Client: A tyrosine on a loop of the target, a Pseudomonas DUF2591 domain-containing protein, sits against my nanobody's framework and CDRs.

The target is: MMRYQTVELNDLEGWWLDYVIAGEVCEYGTNVSWRPGGYGADLTISVRKGPWKKFSPSTLWADAGPLIEEFRISLKHFDQGGWEASLESGESFTHHFPLIAAMKVLAMSKDKDGFQIQMYS

The starting nanobody, numbered sequentially, is: EVQLVESGGGLVQPGGSLRLSCAASGRSVSDFHMGWFRQAPGQEREFVALINRLGGRTDYSDSAKGRFTISRDNAKNTVYLQMNSLKPEDTGVYFCAAFYSVIPPPDYWGQGTQVTVSS

Modelled complex:
């Protein structure tokens, strides 16, 4: 039974990124679930027996906005290029899409080791 | 790999206070979400408190809210649990834990320190 896959920051995409962000910002004991069946997955979360809801801060401004405000993430657009997201502590990440840049900088670790992602529940 | 060693447990009267310490070595406590759990005899470990890696945001179990405070001192590589207004039901072994993710389970555990609240 495979439980986890290690993924590098540059390879985080789609619900994998949202999964990592849930592990950084949610309350302890948040349950996560993903729905197979399409050719992508939707991540959903439930906090302490609360209702299950979609959690997609890498693509939905409604999910990302509170995190950008709480962690004071700065966003800067560049000609031809995309977006740079930065933290007050000095970390930054550049991506074509602003929410991906923002969530990547939030997930960034000083060690830059891989991220453990649960592949089966 | 991180090693975690708890201290500060003991015997205390109801209504009293204790401060637990969790000294980390091998890795910085700033690399992890850090938490406290407790276990009474014959029961499963239960969540008590967490301090978040990113912003120092804290989260508490219902039984701990308003009475316990988790804090972190990165310079000393140590996490604390201040426990006030202790009750007999707080009795148990208290474990420090380190996590890469708040999605259970924790990645590393300490050996535990006994807290006994009794008249």

Consultant: That is target Y28, met by binder F37, F47, L50, F99 and P104. All structures and binding outcomes here are computer predictions, not measurements. Each round mutates the incumbent, the best binder so far.

Client: What about L to K at position 54 and D to N at position 59, both in CDR2?

Consultant: L54 rests on target F71 and L106, while D59 contacts target E27, Y28 and R48. The variant scores level with the incumbent, which stays. K54 keeps both contacts and bonds to the target's M108 backbone, but N59 retains only E27. Gains and losses may cancel.

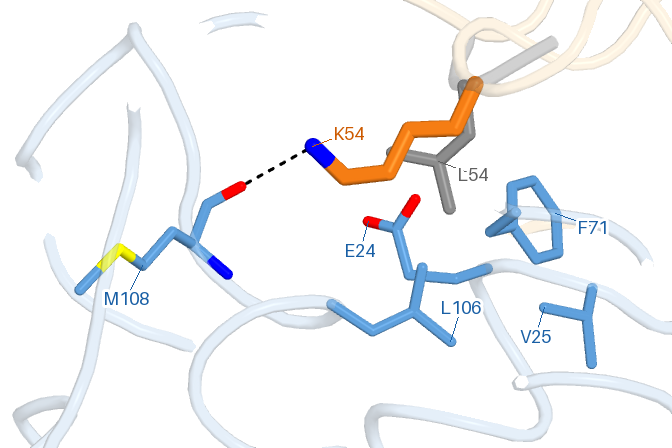
L to K at position 54 near target F71, L106 and M108, with the old side chain gray, the new orange and target residues blue. In every panel, a dashed line is a polar contact in that particular model; a bond that most other predictions lack is treated as absent in the text.

Client: And G to D at position 55 with S to G at position 101?

Consultant: G55 in CDR2 grazes target F71, and S101 in CDR3 sits against target G23. This scores far below the incumbent, with no reliable pose to show which mutation is responsible.

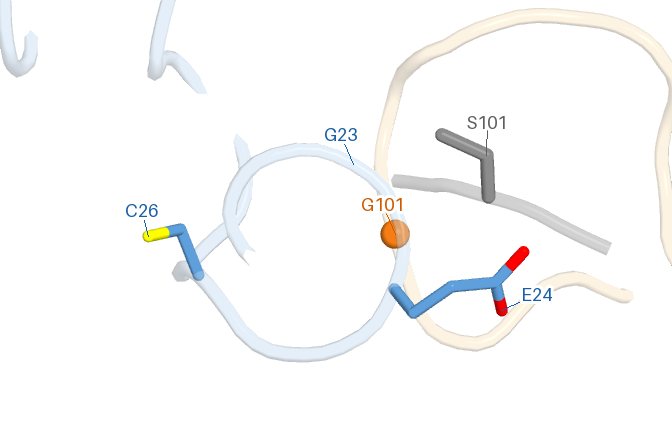
S to G at position 101, with target G23, E24 and C26.

Client: Suppose D to K at position 31, G to W at position 55 and S to V at position 101?

Consultant: D31 in CDR1 lies near the like-charged target D111; the others meet target F71 and G23. The trio scores far below, without a credible pose. Crowding by the larger side chains is one possibility.

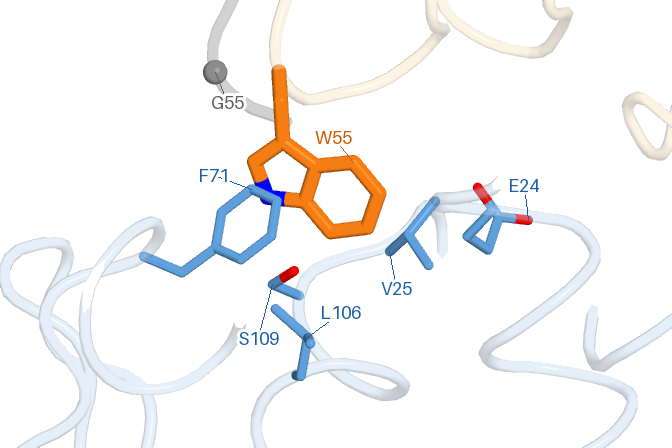
G to W at position 55, with target E24, F71 and L106.

Client: In CDR3, Y to K at position 100 and V to A at position 102?

Consultant: Y100 skims target G23 and E24. V102 bonds backbone to backbone with target G23 and G29, and packs against G23, C26 and E27. The result scores below the incumbent. K100 gains a salt bridge to target D113, but A102 loses C26 and E27, perhaps being too small to fill the space.

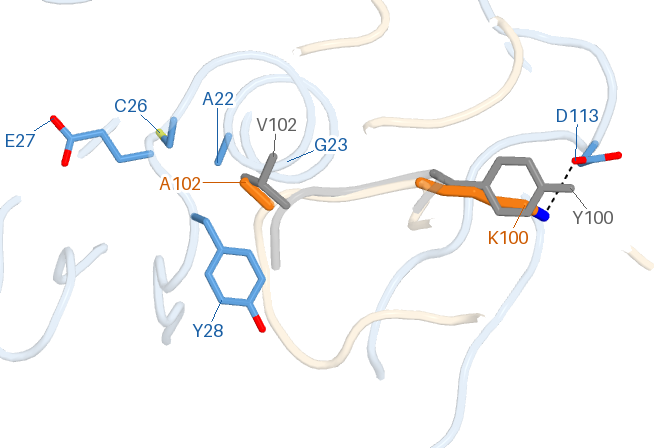
V to A at position 102 and Y to K at position 100, with target G23, C26 and D113.

Client: D to M at position 59, S to R at position 101 and I to L at position 103?

Consultant: D59 pairs with target R48, S101 meets target G23, and I103 nestles against target Y19, G23 and V32. Together they score far below. No dependable pose emerges, though position 101 is again involved.

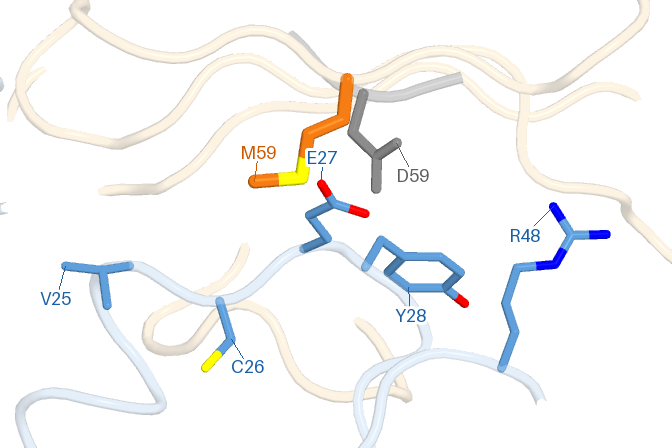
D to M at position 59, with target E27, Y28 and R48.

Client: How about R to K at position 53 and G to P at position 55?

Consultant: R53 in CDR2 forms a salt bridge with target E24, and G55 brushes target F71. The pair scores below the incumbent. K53 keeps the bridge, but binder L54 loses target L106 and binder R27 loses target D111. Rigid proline may reshape the loop.

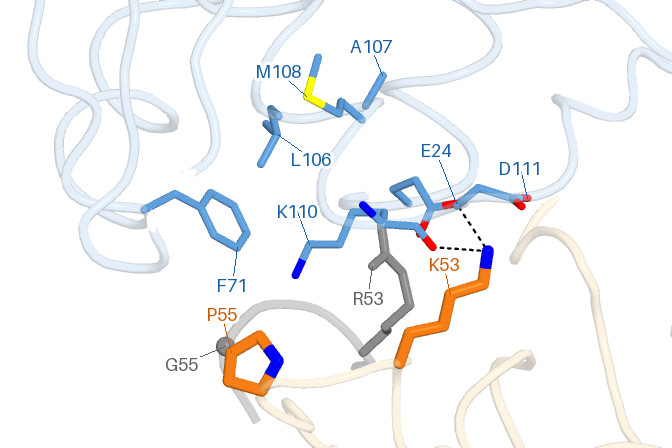
R to K at position 53 and G to P at position 55, with target E24, F71 and K110.

Client: R to K at position 27, D to R at position 59 and V to M at position 102?

Consultant: R27 in CDR1 pairs with target D111; D59 and V102 both touch target E27. It scores about even, so nothing is kept. M102 preserves the backbone bonds and adds target Y28, while both original salt bridges at 27 and 59 disappear, suggesting neither is essential.

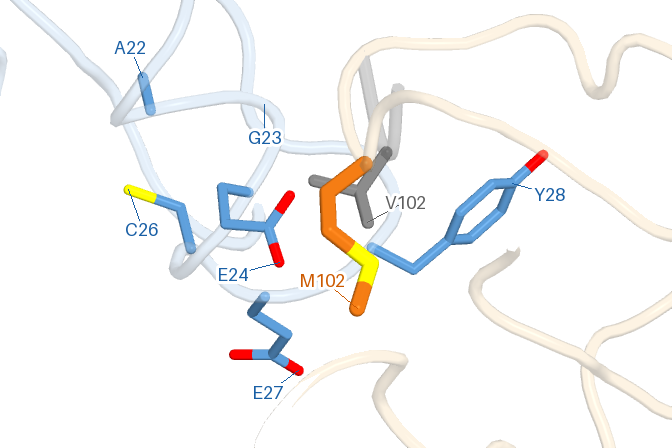
V to M at position 102, with target G23, C26 and Y28.

Client: L to T at position 54 with R to I at position 57?

Consultant: L54 covers target F71 and L106. R57 in CDR2 bonds to the target's V25 backbone and pairs with its E70. This scores far below, with no trustworthy pose. Isoleucine cannot make those side-chain bonds, a plausible cost.

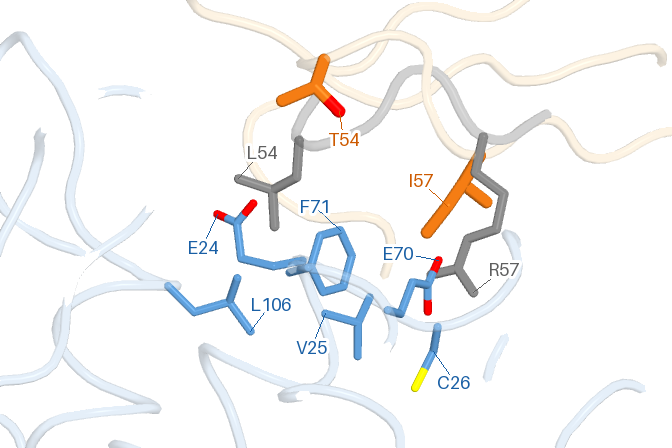
R to I at position 57 and L to T at position 54, laid onto the earlier design's pose, with target V25, E70 and F71.

Client: Y to R at position 100 and P to E at position 104?

Consultant: Y100 hardly meets the target, and P104 in CDR3 lies against target Y28 and G29. The variant scores above the incumbent and replaces it. E104 packs against target Y4 and hydrogen-bonds to Y19, while R100 makes only glancing contacts. The new bond may help, though neither mutation is tested alone.

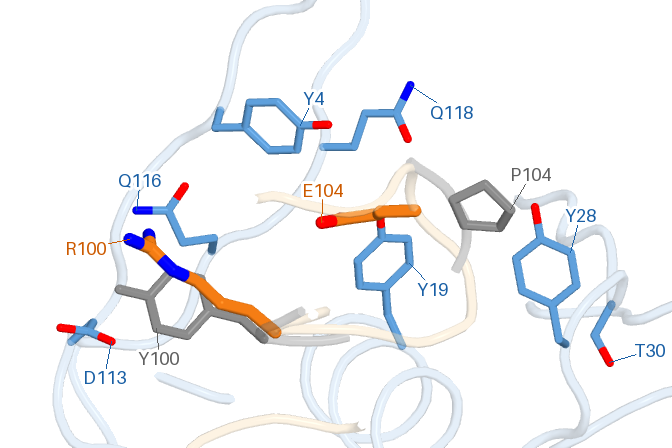
P to E at position 104 and Y to R at position 100, with target Y4, Y19 and D113.

Client: Then R to F at position 100 and S to R at position 101?

Consultant: R100 grazes target G23, E24, D113 and Q116, and S101 still meets G23. These score far below the new incumbent. R101 reaches target Y19 but approaches the positive K110, and binder H33 loses its bond to target G23. Repulsion may contribute, but every replacement at 101 accompanies a steep drop, hinting that serine's particular fit matters.

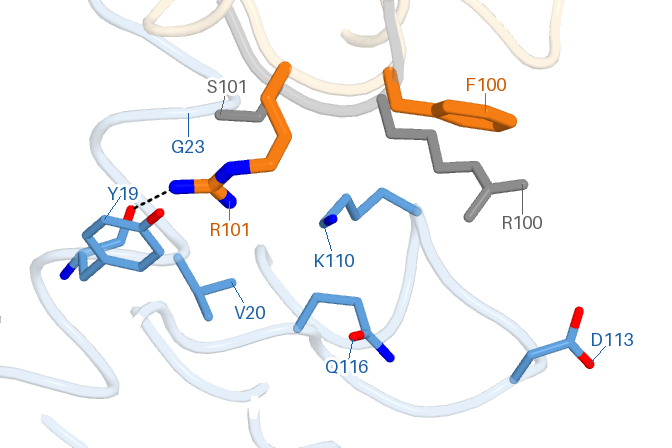
S to R at position 101 and R to F at position 100, with target Y19, G23 and K110.

Client: G to K at position 55 and F to I at position 99?

Consultant: G55 skims target F71, and F99 in CDR3 leans on target Y28. This scores above, and both mutations carry forward. K55 packs against F71, despite the target's positive R72 nearby. I99 keeps Y28, and binder V102 gains target E27 and Y28, perhaps because the smaller I99 lets CDR3 settle closer.

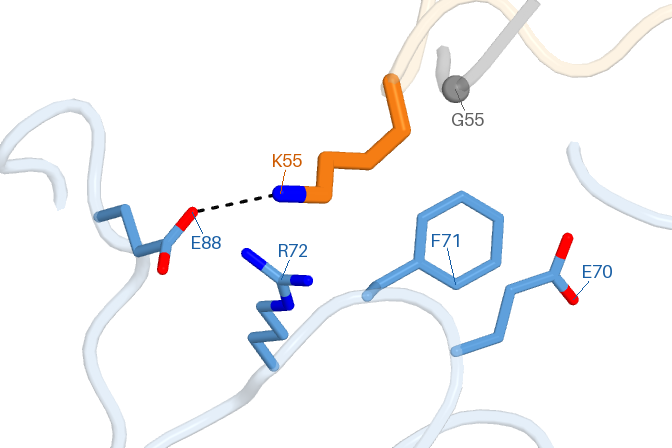
G to K at position 55, with target E70, F71 and R72.

Client: R to Y at position 27 and I to K at position 103?

Consultant: R27 now pairs with target D113, and I103 contacts target Y19, A22, G23, T30 and V32. The variant scores below the incumbent. Y27 finds no stable partner, and K103 loses T30 and brings charge to a largely nonpolar patch. Either could hurt.

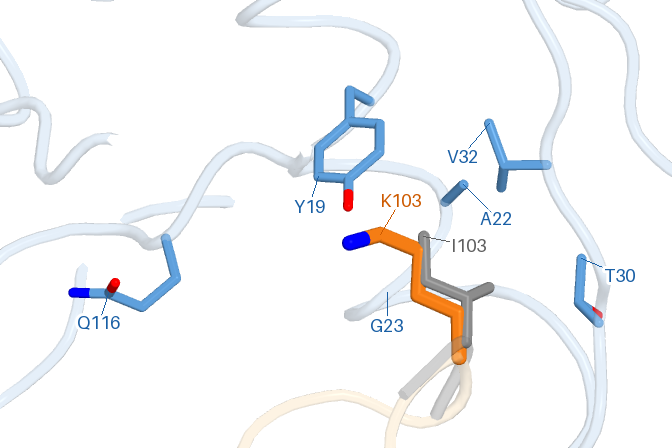
I to K at position 103, with target Y19, T30 and V32.

Client: D to S at position 31, N to R at position 52 and L to H at position 54?

Consultant: D31 currently pairs with target K112, N52 in CDR2 bonds to the target's E24 backbone, and L54 touches target E24, F71 and K110. Scoring above the incumbent, this trio takes over. S31 hydrogen-bonds to target D111. R52 bonds to the target's E24 and C26 backbones and packs against V25 and F71, while H54 meets F71 and bonds to the L106 backbone. The added hydrogen bonds probably help collectively.

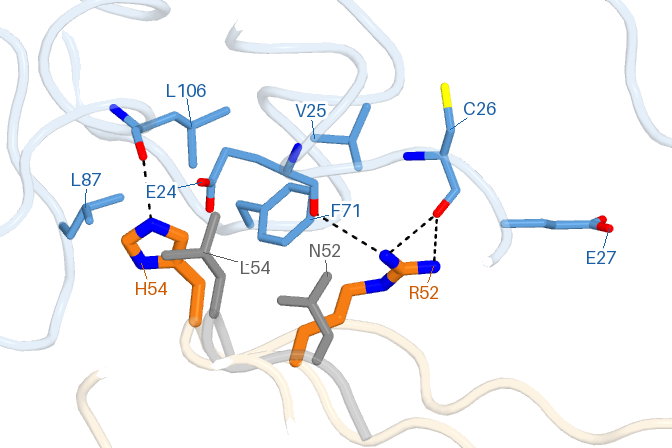
L to H at position 54 and N to R at position 52, with target C26, F71 and L106.

Client: H to V at position 54, R to G at position 100 and V to Y at position 102?

Consultant: H54 holds target F71 and L106, R100 has only light contacts, and V102 lies along target G23 and C26 to Y28. It scores far below, with no convincing pose. Tyrosine may be too bulky at 102, but the cause is unresolved.

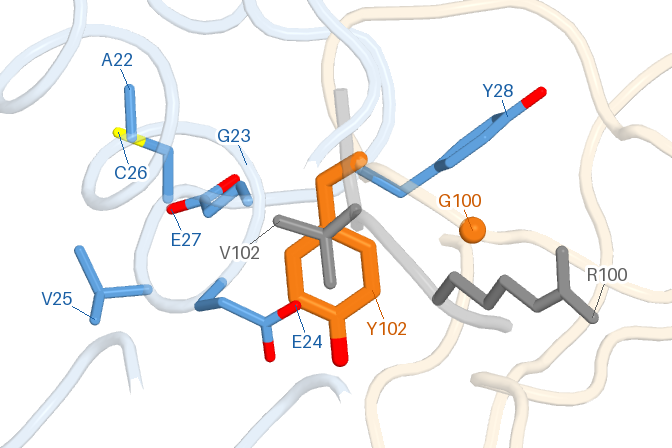
V to Y at position 102 and R to G at position 100, with target G23, C26 and Y28.

Client: R to G at position 53 and K to I at position 55?

Consultant: R53 pairs with target E24 and bonds to the L106 and M108 backbones; K55 now only grazes target E70, F71 and E88. The pair scores below. I55 packs against F71, but G53 holds nothing, so losing arginine's network is the likelier cause.

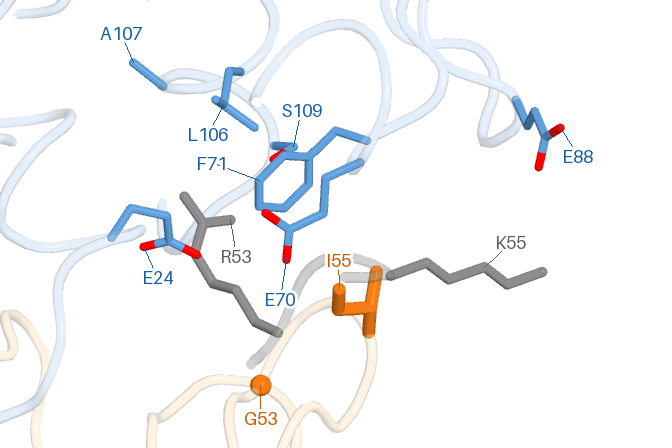
R to G at position 53 and K to I at position 55, with target E24, F71 and L106.

Client: S to T at position 28 in CDR1 and D to G at position 107 in CDR3?

Consultant: Neither has a lasting target contact. The variant scores on a par with the incumbent, which stays. T28 merely brushes target D111 and G107 stays clear, so both seem peripheral.

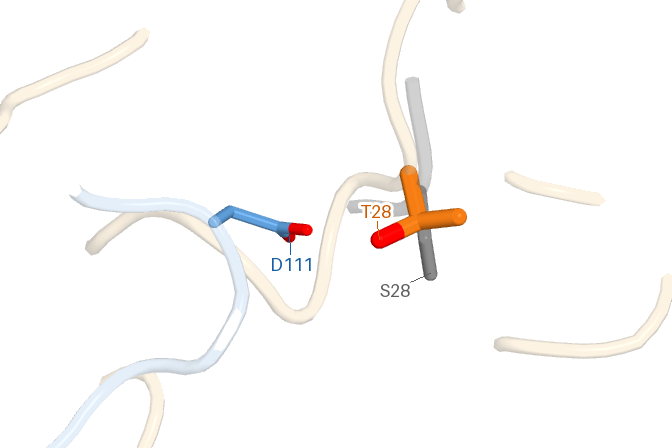
S to T at position 28, with target D111.

Client: P to E at position 105, again with D to G at position 107?

Consultant: P105 skims target Y28, and D107 has no partner. This scores much the same and is not kept. E105 also just skims Y28, apparently adding little.

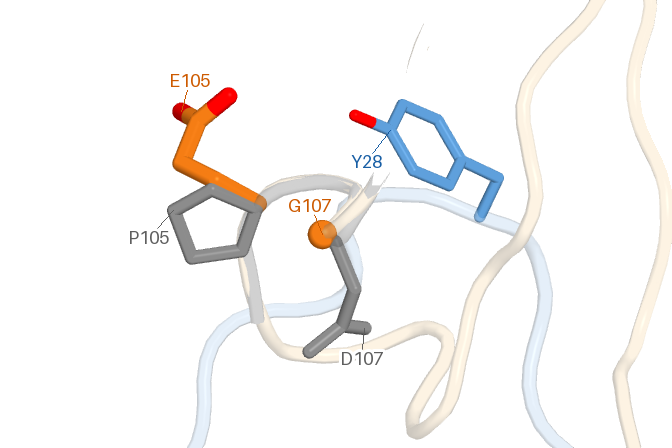
P to E at position 105 and D to G at position 107, with target Y28.

Client: G to N at position 56 and I to L at position 103?

Consultant: G56 in CDR2 grazes target E70 and F71, and I103 covers the patch from target Y19 to V32. The result scores below the incumbent. L103 loses V32, N56 finds no partner, and neighboring CDR2 residues shed contacts. Leucine's different branching or the loss of a flexible glycine could explain it.

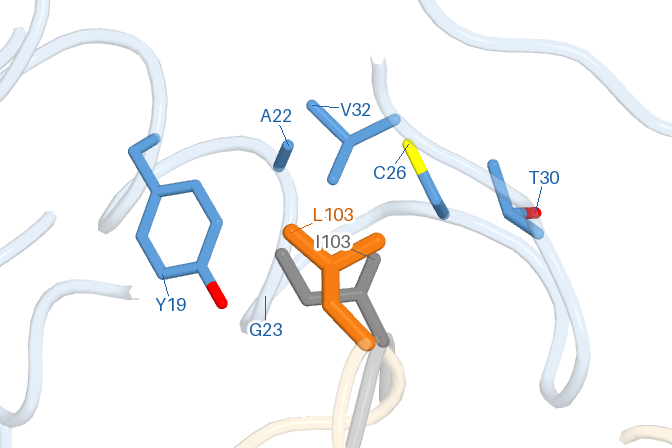
I to L at position 103, with target Y19, T30 and V32.

Client: R to K at position 52 and R to K at position 57?

Consultant: R52 grips target E24, V25, C26 and F71, while R57 holds target V25 and E70. The lysines score level, leaving the incumbent in place. K52 bonds to the V25 and C26 backbones and K57 keeps the E70 salt bridge, so a long, positive side chain seems sufficient.

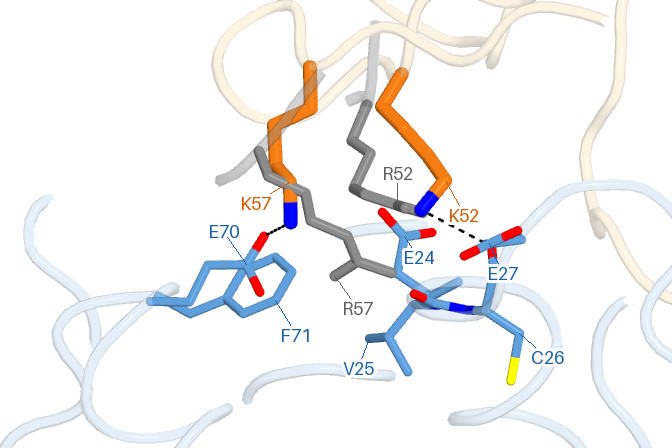
R to K at positions 52 and 57, with target V25, C26 and E70.

Client: Which design comes out best?

Consultant: The one carrying S31, R52, H54, K55, I99, R100 and E104. It scores far above the start, with a confidently predicted interface.

Its sequence is: EVQLVESGGGLVQPGGSLRLSCAASGRSVSSFHMGWFRQAPGQEREFVALIRRHKGRTDYSDSAKGRFTISRDNAKNTVYLQMNSLKPEDTGVYFCAAIRSVIEPPDYWGQGTQVTVSS

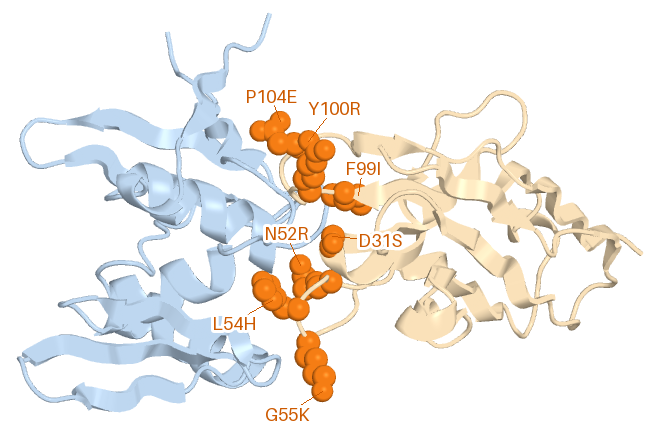
The final complex, with the target pale blue, the binder pale orange and side chains that differ from the start as orange spheres.

Client: What does this target want from a binder?

Consultant: The predictions favor hydrophobic residues around target Y28, supplied by binder F37, F47, I99 and P106. In CDR3 they favor serine at 101, a medium-sized nonpolar residue at 102, isoleucine at 103 against target Y19 and V32, and glutamate at 104 bonding to target Y4 and Y19, alongside R100. In CDR2 they favor positive side chains at 52, 53 and 57, preferably arginine at 53, facing target E24, E70 and exposed backbone. Position 54 suits a residue that reaches target F71 and L106, such as histidine.

They disfavor replacing S101 or I103, alanine or tyrosine at 102, short branched residues at 54, and removing the charge at 53 or 57. Because mutations come in groups, each preference remains an inference.